The starting design is an 84-residue minibinder whose four helices lie against a largely helical surface of its target, a RING-type domain-containing protein from Eumetazoa.

Target sequence: MALCDYSLLCNFPKCRTKLSGFAWATACSHIFCDQHGSGEFSRTPAICPACSSALSGKLDIVRTELAPSEQYKAMVLVGLRPETILDISHRALAFWTYQVCSAYICFSSRG

Starting binder sequence: GPGPAYERFFERMEEEAQGENGELFREVLKYQERLEDAARRRLRGEDPSEIDRELEESLARIPELAEENRETFERFFAELRAAQ

Predicted complex (target, then binder):
Amino acid sequence: MALCDYSLLCNFPKCRTKLSGFAWATACSHIFCDQHGSGEFSRTPAICPACSSALSGKLDIVRTELAPSEQYKAMVLVGLRPETILDISHRALAFWTYQVCSAYICFSSRG
Amino acid sequence: GPGPAYERFFERMEEEAQGENGELFREVLKYQERLEDAARRRLRGEDPSEIDRELEESLARIPELAEENRETFERFFAELRAAQ
Repeated sequence: MALCDYSLLCNFPKCRTKLSGFAWATACSHIFCDQHGSGEFSRTPAICPACSSALSGKLDIVRTELAPSEQYKAMVLVGLRPETILDISHRALAFWTYQVCSAYICFSSRG
Repeated sequence: GPGPAYERFFERMEEEAQGENGELFREVLKYQERLEDAARRRLRGEDPSEIDRELEESLARIPELAEENRETFERFFAELRAAQ
């Protein structure tokens, strides 16, 4: 079975719902299902439920559509310089690897 | 300055990869490189089944190494969380 087919899991304590549709990603590199993300991040101050980091910055919480339309993909990065496009992509893949390692491979009962 | 947690994760991985129990961490760094290459190959239209199998094989070694080095790996994540 392919590792590229791993769904990321909601990082809300004990949730671990496979993420689909929309998800809420944070600057502390955590990600949440739409239910927990919309509930936890509608209040001030926003605090990450996975690690307790303060999420007060403008881009500290982003709601992302996980399977975006072809039209969205065609337009989302146009106009950016090539090195910026690659930097954005590299950061996104690093986030993915961090999440896969944390959620599937190295998590233990010790918290 | 605190960057995203994944940045510190990879900085610590690179540090640990230099140490005497570093094989586990080197395999994670290799997986990251292969993930990027696999994504490029998918965009070029290469067969997704083969790419996915290759990634699965690449990542399968990491759980084995993590189990063989369980205390080291658990300590790594505990230290990473404490620095948050």

On binder helix 1, Tyr6, Phe9 and Phe10 cover the target helix around Ala94, Thr97 and Tyr98. The backbone of binder Ala5 and Tyr6 hydrogen-bonds to target Ser29, and binder Glu7 forms a salt bridge with target Arg91. Helix 2 follows the target from His90 to Cys101, helix 3 meets target Leu3, Cys4 and Ile105, and helix 4 reaches the target stretch from Ser102 to Ser108.

Every verdict on binding comes from a score computed for a predicted structure, with nothing measured. Replacements are always in the binder, and each mutant is compared with the baseline, the best design so far.

The first mutant changes alanine 5 to valine, glutamate 7 to phenylalanine and phenylalanine 77 to isoleucine, and it scores far below the baseline. No reliable complex emerges, so its contacts are unknown. Phenylalanine cannot keep the salt bridge to target Arg91, and valine and isoleucine put β-branched side chains into helices, but the blame cannot be apportioned.

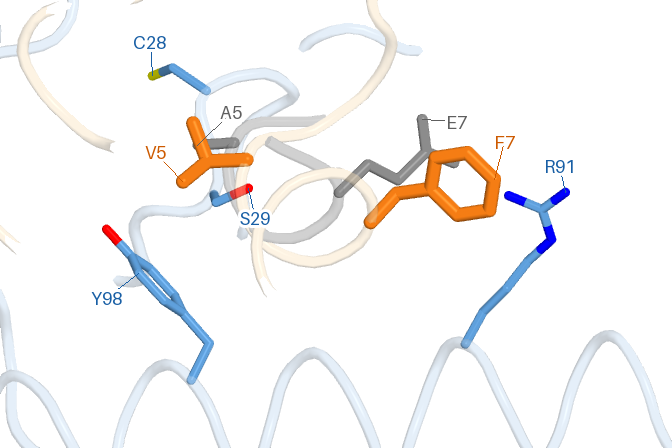
Alanine 5 to valine and glutamate 7 to phenylalanine, with old side chains gray, new ones orange, and target Cys28, Ser29, Arg91 and Tyr98 blue. These views use one predicted model apiece and draw its polar contacts as dashes; a bond that most other predictions lack is treated as absent in the text.

Changing tyrosine 6 to isoleucine leaves the score about level. Isoleucine keeps the contacts with target Ala94, Phe95 and Tyr98 but gives up Ser29 and Arg91. The binder shifts, losing hydrogen bonds to target Ser29 and His90 while its Arg70 gains one to the backbone of target Ser108, perhaps in compensation. The baseline stands.

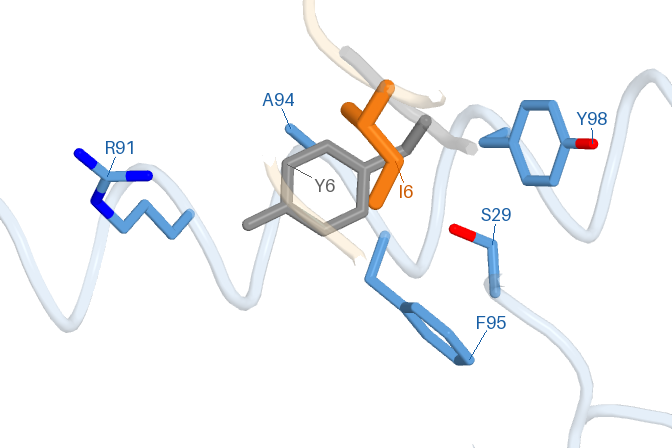
Tyrosine 6 to isoleucine, beside target Ser29, Arg91, Ala94, Phe95 and Tyr98.

A mutant combining glutamate 7 to tryptophan, glutamate 56 to arginine and phenylalanine 77 to isoleucine is a poorer predicted binder and is dropped. Its placement on the target is uncertain. Like the first mutant, it removes both the charge paired with target Arg91 and the ring lying on target Ser102 and Cys106, suggesting that at least one matters here.

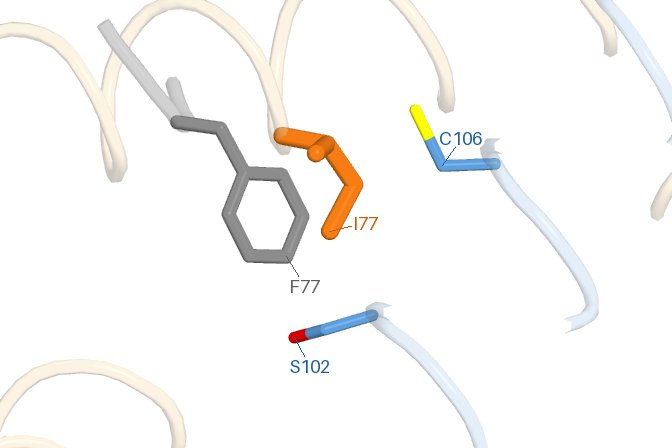
Phenylalanine 77 to isoleucine, near target Ser102 and Cys106.

Tyrosine 6 to leucine with glutamate 56 to aspartate scores much like the baseline and is not kept. Leucine holds target Ala94, Phe95 and Tyr98, while the hydrogen bonds to target Ser29 disappear. Binder Asp56 now touches target Cys4, which may offset that loss.

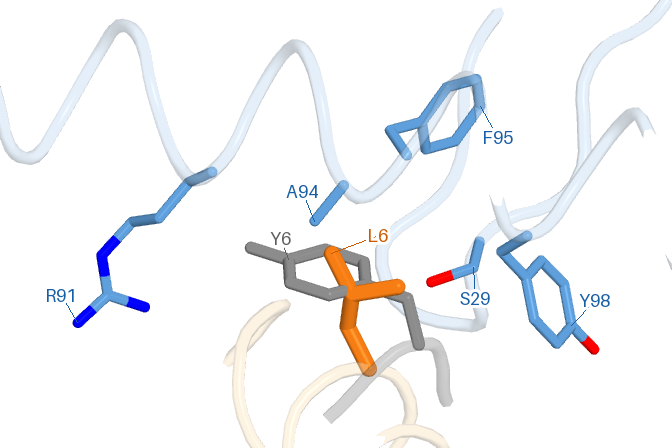
Tyrosine 6 to leucine, beside target Ser29, Arg91, Ala94, Phe95 and Tyr98.

Together, alanine 5 to methionine, valine 28 to isoleucine and glutamate 67 to aspartate are favored by the calculation, and all three enter the baseline. The long, flexible binder Met5 reaches target Tyr98 while keeping its backbone bond to target Ser29. Binder Ile28 stays on target Cys101, and position 67 has no stable partner before or after. Elsewhere a hydrogen bond to target Trp96 appears and one to target His90 goes. Methionine against an aromatic ring is a plausible source of the gain, though this mutant does not isolate it.

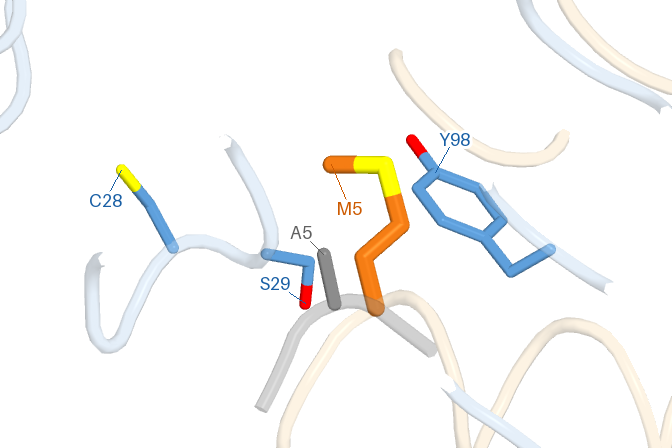
Alanine 5 to methionine, with target Cys28, Ser29 and Tyr98.

The single replacement of proline 63 to phenylalanine is superior by the score and is carried forward. Proline only grazes target Tyr104 in the baseline, whereas phenylalanine rests against it. The likely benefit is burial of one aromatic surface by another, and removing a proline may also steady helix 3.

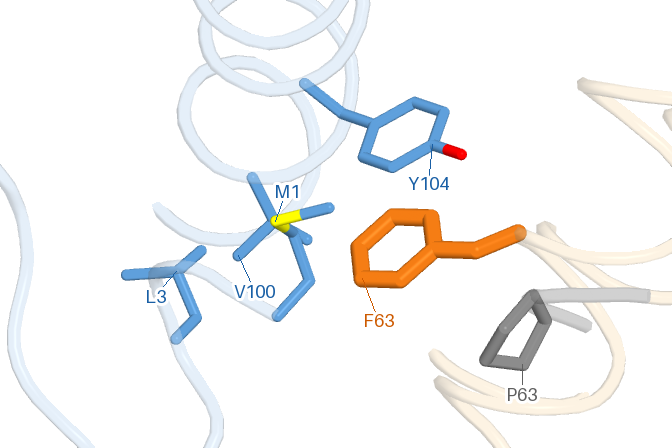
Proline 63 to phenylalanine, among target Met1, Leu3, Val100 and Tyr104.

Changing phenylalanine 73 to tyrosine is predicted to weaken binding, so the baseline holds. The ring remains on target Ile105, but its packing against target Cys101 gives way to a hydrogen bond with that residue's backbone. A buried hydroxyl must shed water, and in this pose the new bond may not repay that cost and the lost packing.

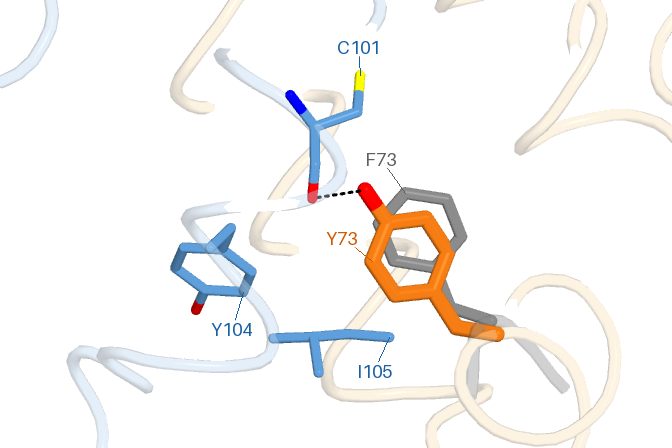
Phenylalanine 73 to tyrosine, beside target Cys101, Tyr104 and Ile105.

Methionine 13 to alanine, glutamine 32 to asparagine and arginine 70 to proline give a better predicted binder, which becomes the baseline. The shorter binder Asn32 keeps the hydrogen bond to target Thr97 and now lies against it instead of target Leu93. Binder position 13 stays out of the interface, Pro70 forfeits arginine's bond to target Ser108, and the bond to target Trp96 also goes. A closer fit at target Thr97 may help, but the contacts do not readily explain the gain.

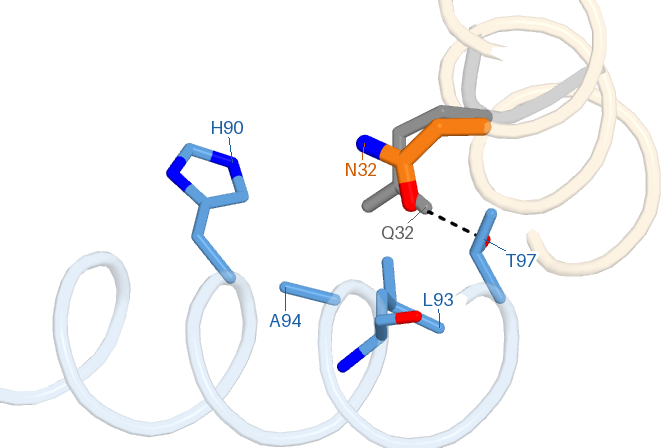
Glutamine 32 to asparagine, with target His90, Leu93, Ala94 and Thr97.

Glutamate 33 to aspartate makes no appreciable difference to the score and is not adopted. Neither side chain engages the target consistently, and the charge is conserved.

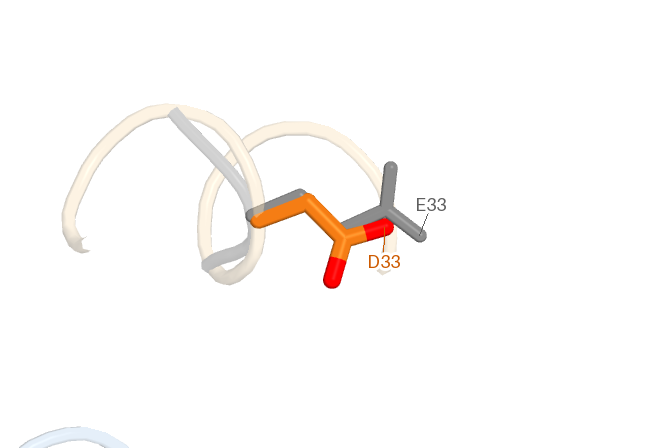
Glutamate 33 to aspartate, with no target residue near enough to draw.

Pairing phenylalanine 9 to tyrosine with glutamate 74 to alanine is disfavored by the calculation, and neither is kept. Binder Tyr9 retains target Tyr98 but loses target Cys101, as does binder Phe77. Ala74 removes only glancing contacts with target Ile105 and Ser109. The added hydroxyl may disturb a nonpolar patch, although the alanine could also contribute.

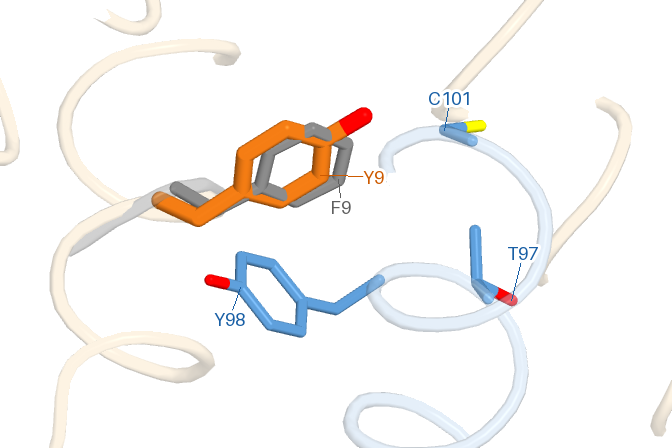
Phenylalanine 9 to tyrosine, near target Thr97, Tyr98 and Cys101.

With phenylalanine 9 to threonine, phenylalanine 10 to threonine and isoleucine 28 to tryptophan, the mutant is far inferior by the score and is discarded. The prediction finds no convincing way to dock it. Two rings that cover target Ala94, Thr97, Tyr98 and Cys101 become small and polar, while tryptophan adds bulk beside target Cys101. Lost packing, crowding or both could be responsible.

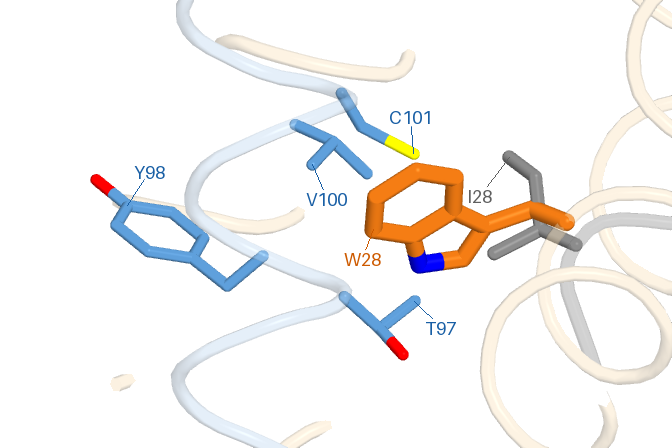
Isoleucine 28 to tryptophan, overlaid on the earlier design's pose, with target Thr97, Tyr98, Val100 and Cys101.

Tyrosine 6 to leucine, now on its own, scores far below the baseline, so tyrosine stays. Leucine again keeps target Ala94, Phe95 and Tyr98 while losing Arg91, and binder positions 5 and 6 both lose their backbone bonds to target Ser29. Similar losses are tolerated in the starting design. The present binder may depend more on this anchor, but the contacts do not show why.

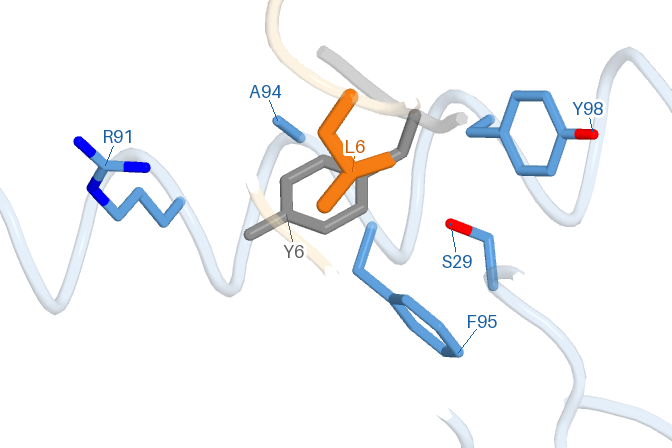
Tyrosine 6 to leucine, among target Ser29, Arg91, Ala94, Phe95 and Tyr98.

Alanine 39 to leucine with phenylalanine 73 to tyrosine is predicted to strengthen binding, and both join the baseline. The binder settles into a different pose, where Tyr73 bonds to the backbone of target Cys101 and also presses against target Cys101, Tyr104 and Cys106. Binder Pro2 gains target Ala27, Cys28 and Ser53, while the salt bridge to target Arg91 is lost. Leu39 makes no lasting target contact. Since tyrosine alone is disfavored in an earlier baseline, its fit probably depends on the leucine, the intervening replacements or both.

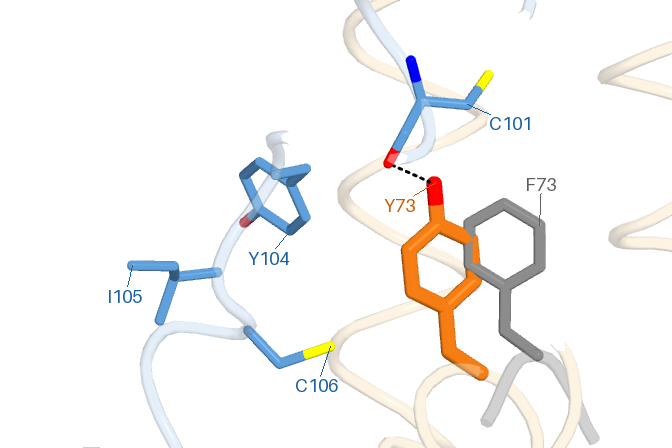
Phenylalanine 73 to tyrosine, with target Cys101, Tyr104, Ile105 and Cys106.

The combination of tyrosine 6 to phenylalanine, arginine 42 to lysine and glutamate 74 to glutamine roughly ties with the baseline, which is retained. Binder Phe6 preserves tyrosine's contacts, including the backbone bond to target Ser29, suggesting that the ring matters more than the hydroxyl. Gln74 still hydrogen-bonds to target Ser109, and Lys42 lets go of target Leu3 at little apparent cost.

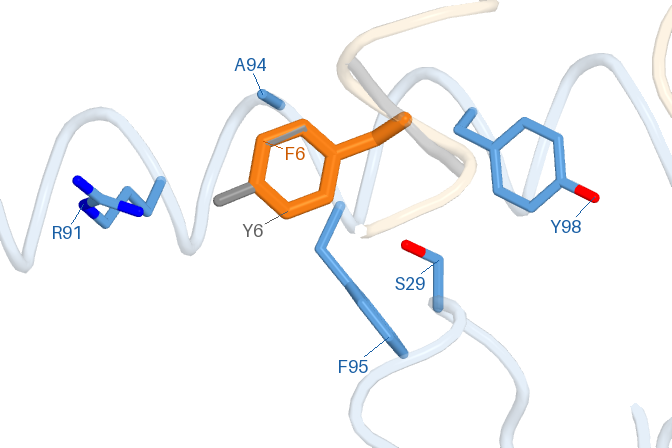
Tyrosine 6 to phenylalanine, beside target Ser29, Arg91, Ala94, Phe95 and Tyr98.

Methionine 5 to alanine, aspartate 67 to glutamate and arginine 81 to alanine yield a poorer predicted binder, which is set aside. Binder Asp67, initially without a partner, hydrogen-bonds in this baseline to target Tyr104 and the backbone of target Phe107, and the longer glutamate makes neither bond. Ala5 keeps methionine's partners, but nearby binder Pro2 loses target Ala27, Cys28 and Ser53. Either loss seems a likelier cause than removing Arg81, which only brushes target Ala50.

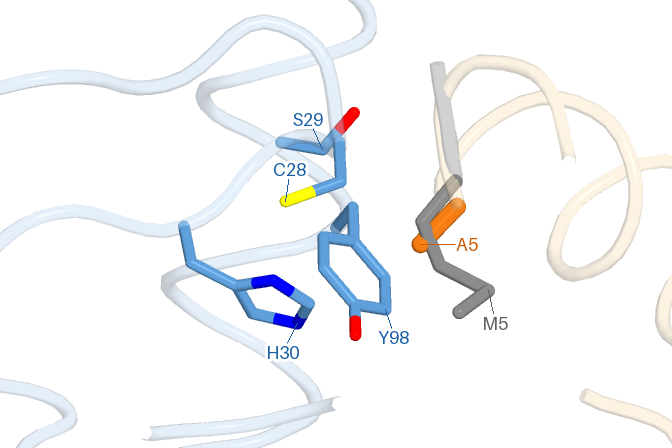
Methionine 5 to alanine, near target Cys28, Ser29, His30 and Tyr98.

A mutant carrying tyrosine 6 to leucine, leucine 39 to arginine and arginine 42 to leucine is inferior by the score and goes no further. Once more, binder Leu6 lacks the bond to target Ser29 and the contact with target Arg91, and binder Pro2 loses much of its packing. Position 39 still has no regular partner, and Leu42 trades target Leu3 for Met1. The missing ring is a reasonable suspect, though the other replacements may share the cost.

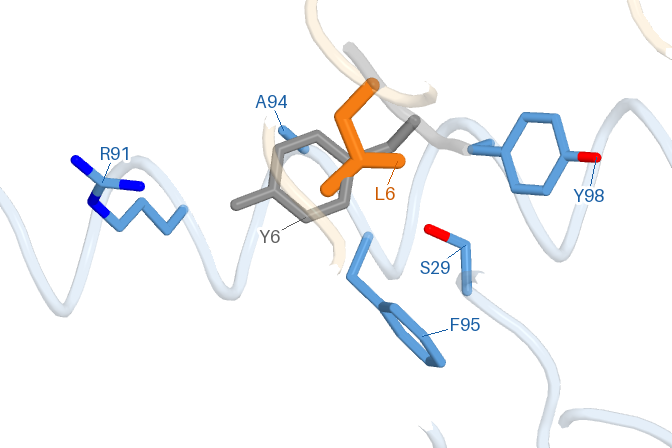
Tyrosine 6 to leucine, with target Ser29, Arg91, Ala94, Phe95 and Tyr98.

Changing proline 4 to valine, proline 48 to serine and phenylalanine 63 to leucine is strongly disfavored by the calculation. Binder Leu63 still meets target Tyr104 and adds Ile105, while Ser48 loses target Met1. Position 4 remains peripheral, but neighboring Met5 loses its main-chain bond to target Cys28. The prolines may hold useful backbone shapes, and leucine may be an imperfect substitute for the ring, but these effects cannot be separated.

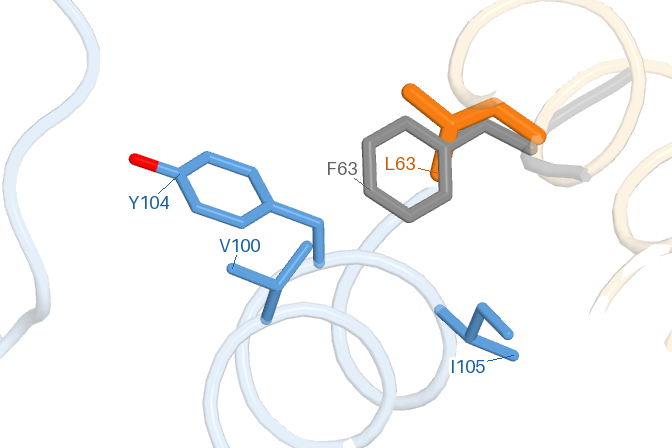
Phenylalanine 63 to leucine, beside target Val100, Tyr104 and Ile105.

The best design overall is therefore the mutant that introduces Leu39 and Tyr73. It also carries Met5, Ala13, Ile28, Asn32, Phe63, Asp67 and Pro70, scores far above the start, and has a confidently predicted interface.

Final binder sequence: GPGPMYERFFERAEEEAQGENGELFREILKYNERLEDALRRRLRGEDPSEIDRELEESLARIFELADENPETYERFFAELRAAQ

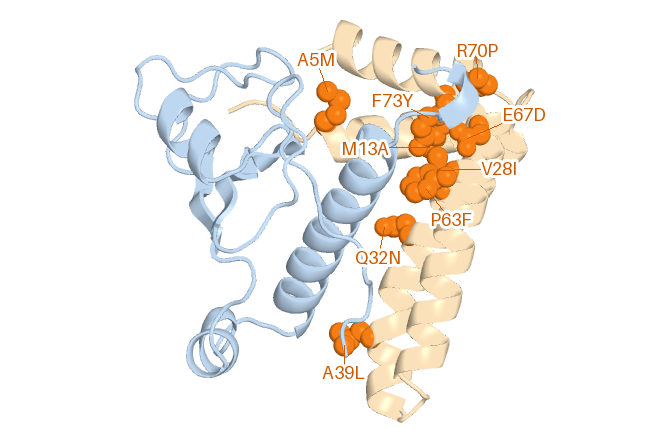
The whole final complex, with the target pale blue, the binder pale orange and side chains that differ from the start as orange spheres.

The predictions favor a binder that covers the target helix from Arg91 to Cys101 with large nonpolar side chains: an aromatic ring at position 6, phenylalanines at 9, 10 and 77, and a medium aliphatic residue at 28. At one edge, binder Pro2 and the backbone of Met5 and Tyr6 hold the region around target Cys28 and Ser29. At the other, binder Phe63 and Tyr73 lie against target Tyr104, with tyrosine at 73 favored only in a design where it both packs and hydrogen-bonds at target Cys101. Short polar side chains appear to suit binder position 32, facing target Thr97, and position 67, facing target Tyr104 and Phe107.

The calculation argues against leucine at binder position 6 once the interface is refined. With less certainty, because they occur only in combinations, it also argues against hydroxyl-bearing residues at 9 or 10, tryptophan at 28, large aromatics at 7 together with isoleucine at 77, and removing the prolines at 4 and 48 along with the ring at 63. Positions 6 and 73 show that a replacement's predicted value depends on the design around it, so it is worth reassessing whenever the baseline changes.